Substitutions in a minibinder against a Pirellulaceae DUF4404 domain-containing protein

The starting design is a helical minibinder of 94 residues, modelled with its first, third and fourth helices against a largely helical target, a DUF4404 domain-containing protein from Pirellulaceae.

Target sequence: MRTELEKTLDQLHLQLQDVSELDEDEREQLRETIAKIKSSLDESEVNSHSLATGLQTATQSFSDTHPKLTENLGRVADMLSQMGI

Starting binder sequence: SEQRRRIQELIGEAAERIRQYERVARLADMVASGRATPEAVRRLSELEQALVAFLSILSPELRQEIYNYARNIAQIYREIRGLLLILDRKMASS

Modelled complex:
Amino acid sequence: MRTELEKTLDQLHLQLQDVSELDEDEREQLRETIAKIKSSLDESEVNSHSLATGLQTATQSFSDTHPKLTENLGRVADMLSQMGI
Amino acid sequence: SEQRRRIQELIGEAAERIRQYERVARLADMVASGRATPEAVRRLSELEQALVAFLSILSPELRQEIYNYARNIAQIYREIRGLLLILDRKMASS
């Protein structure tokens, strides 16, 4: 989920403010790198609706065609959901 | 220190996320390249076997989208982990 990634990035930004061992030049460079990472997240924003729709259909089809593997389907679905799909 | 402990926890969380996304990308590539033979699949864990079966029923386009997404997110987490490691090093060297 993008929310977890955003939370991790926010926590990184907060920790940056609290690390006294950094000088101001280092702190500013790290802030700029964090901004670049956030921009990369925005640019790599996937059409999550299209992916989510396609995966919901495939999940149902998977349950219908692979009943013996269905016990792991919940774990697969959880993993894909954590990926933001 | 408490701050350093929090940074180390975030490093571990990022590493776990990287592993998760890289696993999905690797298995999607295995399916797309024709390397998901019955012999190769039998060597995978139960979860990975289910993932391969799931990825195998997707259209090539949807599988490619999942592959690209997983790689991109894993790379973002790698960059985050890299910054956290820099912070951890600075705190250790003071």

The binder's fourth helix lays hydrophobic side chains along target Leu5, Leu9, Leu12, Leu16 and Ile37. Its third helix covers target Leu55, Phe62, Val76 and Met79, while its first reaches target Glu4, Gln11, Gln15 and Met83.

All structures here are computer models, and the effects on binding are predicted from them rather than measured. Each trial alters the reference, the best design so far, and is compared with it. The starting design is the first reference.

Trial 1. Binder glutamine 3 is changed to tyrosine, tyrosine 21 to phenylalanine and tyrosine 69 to isoleucine. Gln3 and Tyr21 hydrogen-bond to the target backbone at Asp18 and Met83, respectively, and Tyr69 touches target Ile85. Predicted binding is weaker. The variant cannot be placed reliably on the target. Losing the Tyr21 hydroxyl may contribute, but the substitutions cannot be separated.

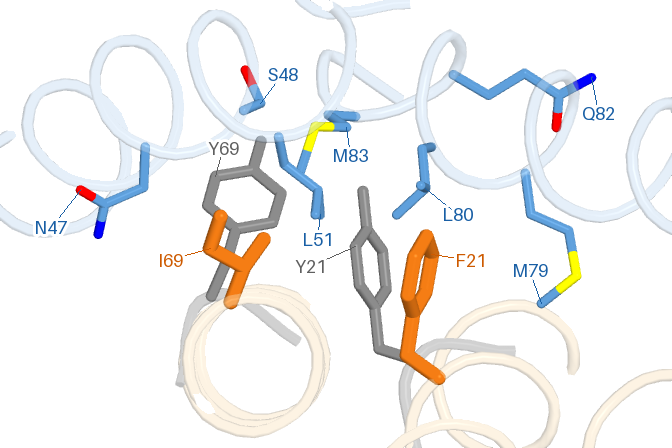
Tyrosine 69 to isoleucine and tyrosine 21 to phenylalanine, with old side chains gray, new ones orange and target residues, including Leu51 and Met83, blue. Dashes in these pictures mark polar contacts in a single prediction; the discussion ignores those that don't recur across predictions.

Trial 2. Binder glutamate 65, which only grazes target Leu51, is shortened to aspartate. Predicted affinity is essentially unchanged, and the reference stays. Asp65 is just as peripheral, which probably explains the tolerance. New contacts elsewhere, such as binder Tyr77 with target Thr8, bring no evident benefit.

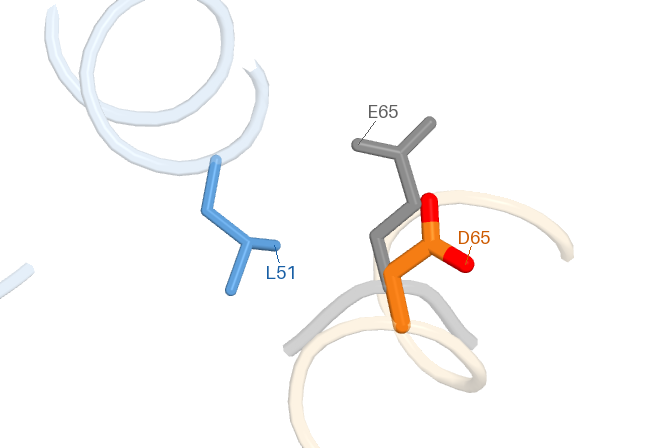
Glutamate 65 to aspartate, beside target Leu51.

Trial 3. The binder substitutions are alanine 50 to serine, phenylalanine 54 to aspartate and tyrosine 69 to phenylalanine. Ala50 meets target Asn72, Tyr69 meets target Ile85, and Phe54 nestles among target Leu55, Phe62, Val76 and Leu80. Predicted affinity falls, and the binding geometry is uncertain. A charge in the hydrophobic site of Phe54 is a plausible cause, though it is not tested alone.

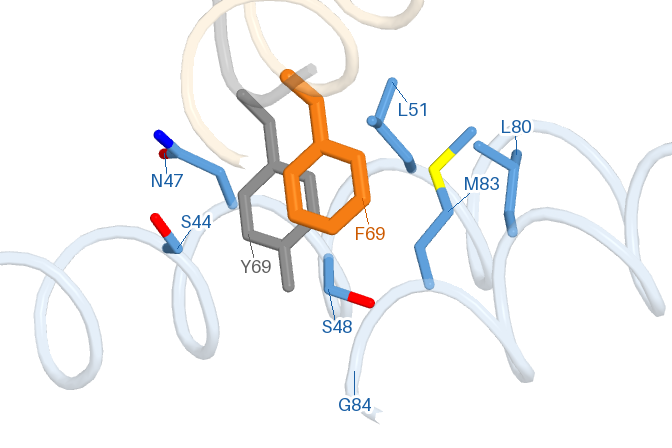
Tyrosine 69 to phenylalanine, near target Ser48, Leu51 and Met83.

Trial 4. Binder phenylalanine 54 goes to tyrosine, leucine 58 to arginine and leucine 87 to tyrosine. Phe54 and Leu58 both touch target Leu55, while Leu87 lies against target Leu16, Val19 and Leu22. Together they give weaker predicted binding. No dependable arrangement emerges, so it is only an inference that charge or bulk disturbs the leucine sites.

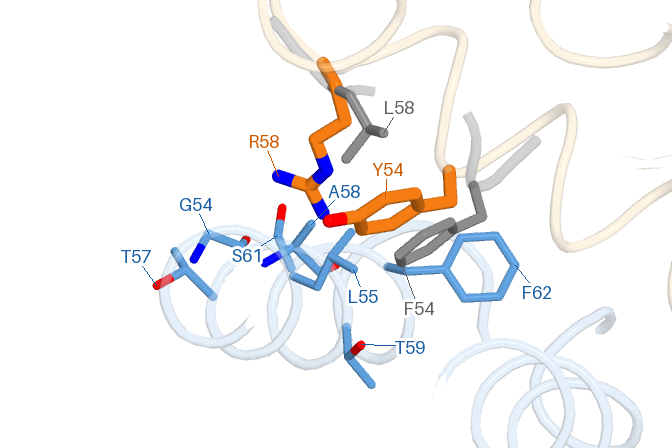
Phenylalanine 54 to tyrosine and leucine 58 to arginine, overlaid on the reference pose near target Leu55, Thr59 and Phe62.

Trial 5. Binder arginine 6, in marginal contact with target Gln15, is changed to methionine. Predicted binding is about the same, and the substitution is not kept. The model leaves the variant's placement unresolved, so contacts cannot explain the result.

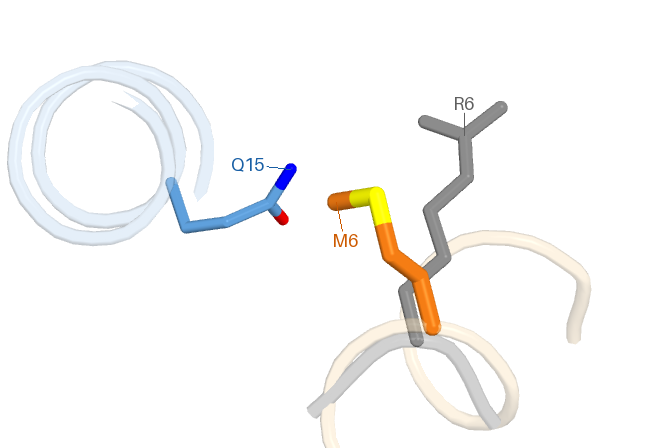
Arginine 6 to methionine, beside target Gln15.

Trial 6. This trial changes binder isoleucine 7 to phenylalanine, tyrosine 77 to methionine and leucine 83 to glutamate. Ile7 touches target Gln15, Tyr77 touches target Leu5, and Leu83 sits against target Leu12 and Thr33. The result is a fall in predicted affinity, without a trustworthy model of the complex. Burying Glu83 could be costly, but either accompanying substitution may also matter.

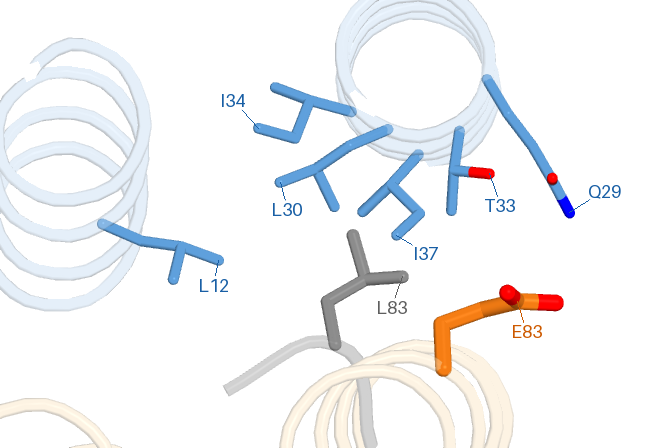
Leucine 83 to glutamate, among target Leu12, Leu30, Thr33 and Ile34.

Trial 7. Binder lysine 90, which rests on target Leu22 and forms a salt bridge with target Glu26, is changed to glutamate. Predicted binding weakens. The new contacts are uncertain, but the charge reversal probably replaces attraction to target Glu26 with repulsion.

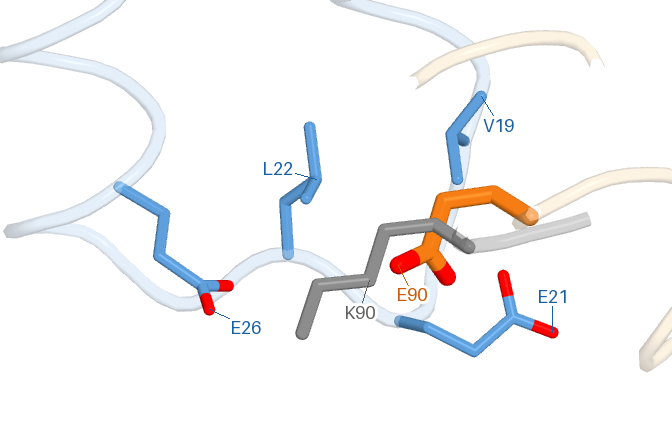
Lysine 90 to glutamate, near target Glu21, Leu22 and Glu26.

Trial 8. Binder alanine 50 goes to glycine, isoleucine 57 to valine and glutamate 65 to lysine. The original residues touch target Asn72, Phe62 and, faintly, Leu51, respectively. Predicted affinity holds roughly level, so the starting design remains the reference. With no well-defined placement for the variant, contacts offer no explanation.

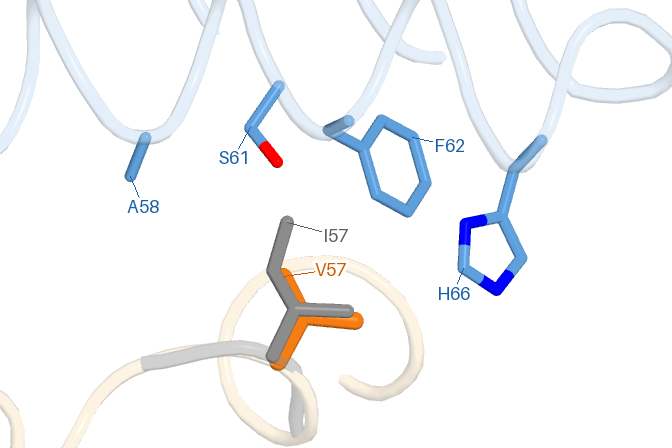
Isoleucine 57 to valine, near target Ala58, Phe62 and His66.

Trial 9. Binder isoleucine 80, lying against target Thr8, Leu9 and Ile37, is changed to tyrosine. Predicted affinity rises, and this variant becomes the reference. Tyr80 contacts target Leu5, Thr8 and Leu9, suggesting that a broad ring covers this helical surface better. Binder Glu79 also gains a salt bridge with target Lys36, and binder Leu83 and Ile86 reach target Ile34 and Leu30, although binder Arg17 loses its salt bridge with target Glu4.

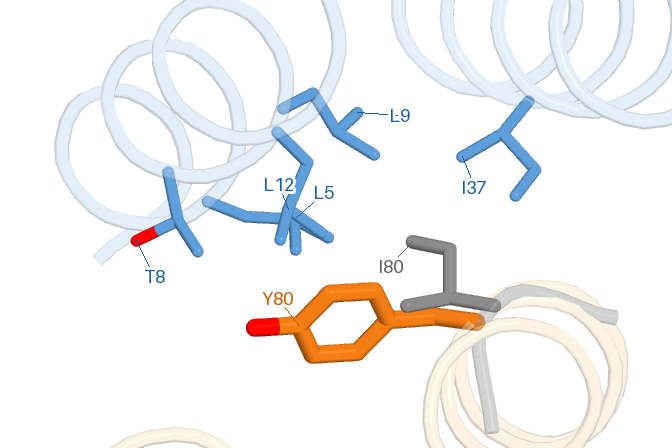
Isoleucine 80 to tyrosine, with target Leu5, Thr8, Leu9 and Ile37.

Trial 10. Binder arginine 6, which has no persistent target contact in the new reference, is changed to tryptophan. Predicted binding is much stronger, and Trp6 joins Tyr80 in the reference. The indole lies across target Gln11, Leu12 and Gln15. Its large, rigid face probably buries surface that a flexible chain covers poorly, consistent with the neutral result for methionine in the starting design.

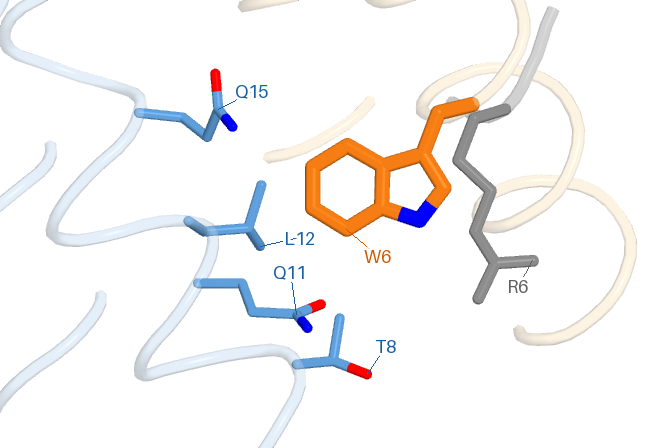
Arginine 6 to tryptophan, with target Gln11, Leu12 and Gln15.

Trial 11. Binder glutamine 75, also without a stable partner on the target, goes to arginine. There is no appreciable change in predicted affinity, and Gln75 is retained. Arg75 merely brushes target Ser40, apparently too little to matter.

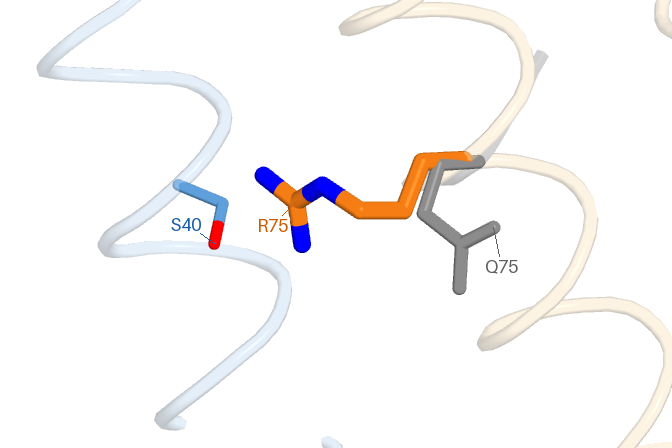
Glutamine 75 to arginine, beside target Ser40.

Trial 12. Binder leucine 87, now nestled among target Leu16, Leu22 and Leu30, is changed to alanine. Predicted affinity falls sharply. Ala87 reaches only target Leu16, and binder Ile86 and Met91 lose their contacts with target Leu30 and Val19. A methyl group probably leaves this leucine cluster underfilled and loosens the end of the binder helix.

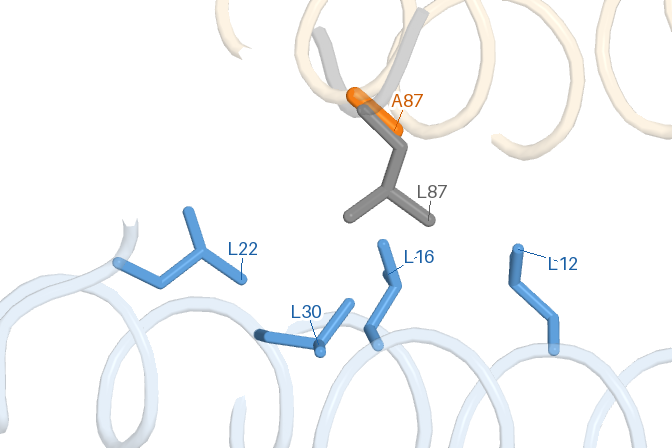
Leucine 87 to alanine, among target Leu16, Leu22 and Leu30.

Trial 13. Binder tryptophan 6, spanning target Gln11, Leu12 and Gln15, goes to tyrosine. Binding is predicted to be weaker. Tyr6 hydrogen-bonds to target Gln11 but lacks the indole's packing, and binder Gln3 loses a hydrogen bond to target Gln15. Broad coverage seems more valuable here than an added polar contact.

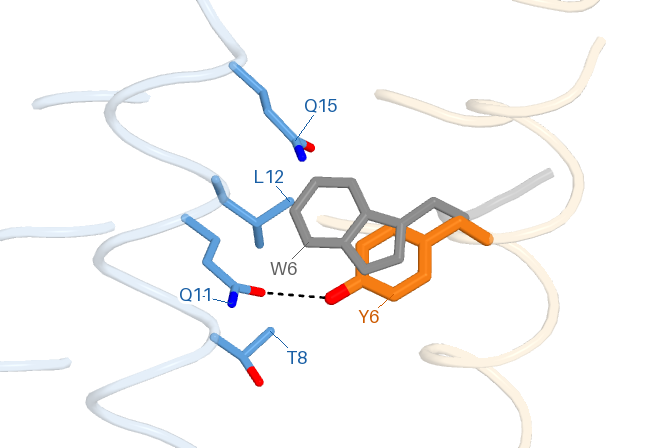
Tryptophan 6 to tyrosine, with target Gln11, Leu12 and Gln15.

Trial 14. Binder isoleucine 57, which leans on target Phe62, is changed to valine, this time alone. Predicted binding stays much as it was, and the reference stands. Val57 still meets target Phe62, so the extra carbon of isoleucine appears dispensable.

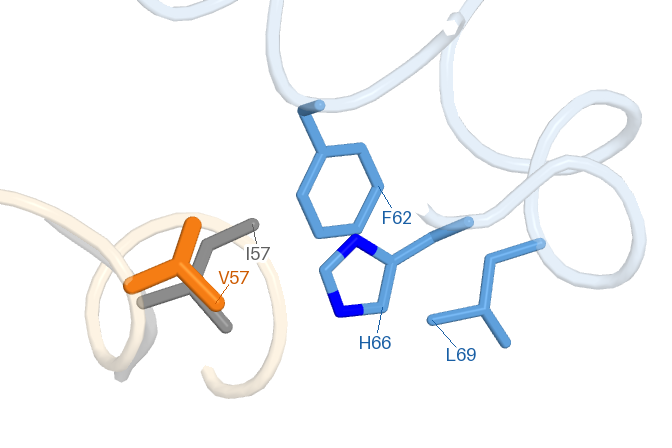
Isoleucine 57 to valine, near target Phe62, His66 and Leu69.

Trial 15. The binder substitutions are phenylalanine 54 to tyrosine, isoleucine 66 to leucine and isoleucine 73 to methionine. Phe54 occupies the pocket around target Leu55, Thr59 and Phe62, Ile66 touches target Leu51 and Leu55, and Ile73 skims target Ser44. Predicted binding is stronger, and all three enter the reference. Tyr54 stays in the pocket and adds hydrogen bonds to target Thr59 and the backbone of target Leu55. Leu66 keeps the same partners, while Met73 reaches target Arg2 and Leu41. The satisfied hydroxyl and the longer methionine may both help, but neither is isolated. Tyr54 also appears in trial 4, which suggests that the loss there involves its companion substitutions or the different background.

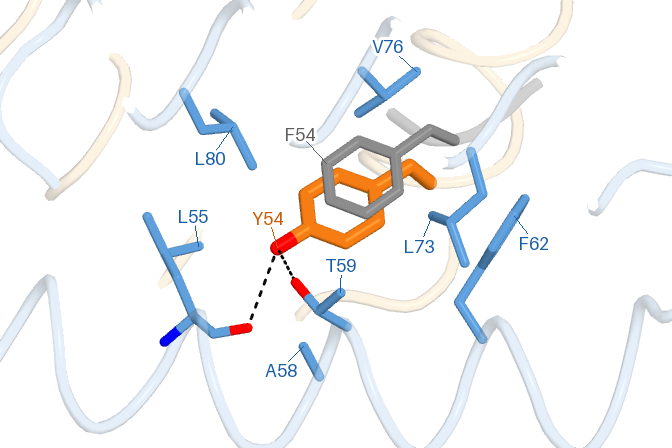
Phenylalanine 54 to tyrosine, among target Leu55, Thr59, Phe62 and Val76.

Trial 16. Binder tyrosine 54 goes to tryptophan, isoleucine 76 to histidine and glutamate 79 to lysine. Tyr54 is hydrogen-bonded in its pocket, Ile76 touches target Ser40, and Glu79 pairs with target Lys36. A large fall in predicted affinity follows. Trp54 keeps a hydrogen bond to target Thr59 but loses the backbone bond, His76 hydrogen-bonds to target Ser44, and Lys79 forfeits the salt bridge. Crowding in the pocket and repulsion from target Lys36 are plausible causes, although the individual effects are unknown.

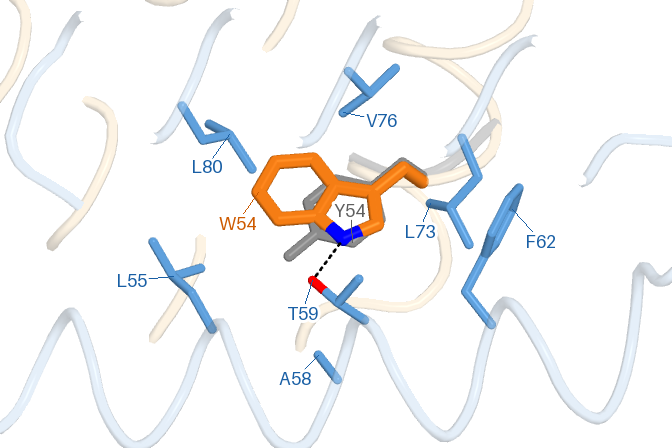
Tyrosine 54 to tryptophan, among target Leu55, Thr59, Phe62 and Val76.

Trial 17. Binder leucine 66, in contact with target Leu51 and Leu55, is changed to glutamate. Predicted binding becomes far weaker. Glu66 retains only target Leu51, and other contacts shift, with binder Val24 parting from target Met83. The likely penalty comes from stripping water from a carboxylate beside leucines that cannot compensate its charge.

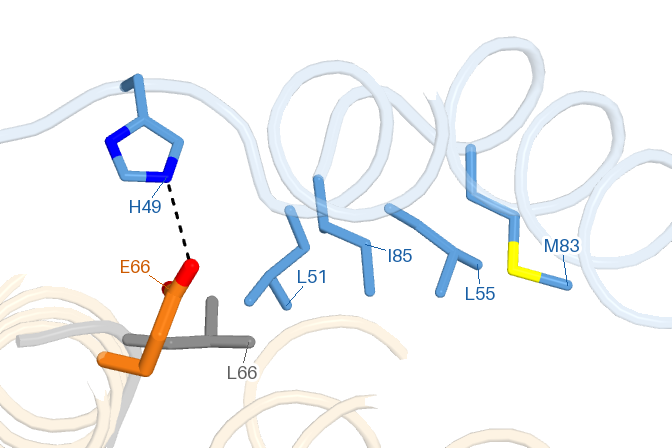
Leucine 66 to glutamate, near target Leu51, Leu55 and Met83.

Trial 18. Binder glutamate 79, which pairs with target Lys36 and lies against target Ile37, goes to glutamine. Predicted affinity is little altered, and Glu79 stays. Gln79 keeps the contact with target Ile37 without the salt bridge. That bridge seems to contribute little, so its loss alone is unlikely to explain trial 16.

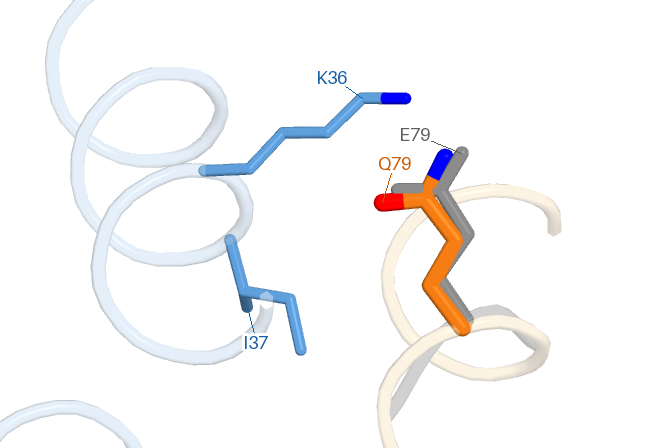
Glutamate 79 to glutamine, beside target Lys36 and Ile37.

The best design overall is the variant from trial 15, whose predicted binding is much stronger than that of the start. It carries arginine 6 to tryptophan, phenylalanine 54 to tyrosine, isoleucine 66 to leucine, isoleucine 73 to methionine and isoleucine 80 to tyrosine, and its interface is modelled with confidence.

Final binder sequence: SEQRRWIQELIGEAAERIRQYERVARLADMVASGRATPEAVRRLSELEQALVAYLSILSPELRQELYNYARNMAQIYREYRGLLLILDRKMASS

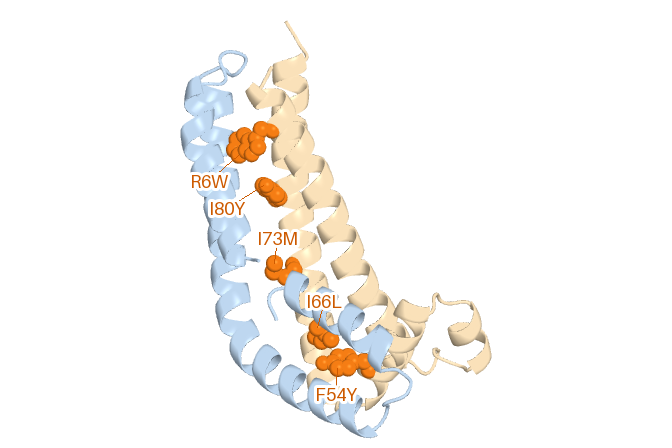
The whole final complex, with the target pale blue, the binder pale orange and side chains that differ from the start shown as orange spheres.

Against this target, the predictions favor broad hydrophobic coverage with well-placed polar groups. Along the target helix running through Leu5 and Gln15, they favor large aromatic side chains: tryptophan at binder position 6 and tyrosine at 80, each supported by a single substitution. The target's leucine patches call for substantial aliphatic residues, with leucine at binder position 87 and leucine or isoleucine at 66. Lysine at binder position 90 suits target Glu26. Binder Tyr54, in the pocket beside target Thr59, and binder Met73, against target Leu41, are supported only as a set with binder Leu66.

The predictions disfavor shrinking binder position 87 to alanine, placing glutamate at 66 or 90, and trading tryptophan for tyrosine at 6. Aspartate or tryptophan at 54, arginine at 58, lysine at 79 and glutamate at 83 also warrant caution, though each appears only in combination. The modest changes of valine at 57, aspartate at 65, arginine at 75 and glutamine at 79 leave predicted affinity about level, so these binder positions offer some freedom.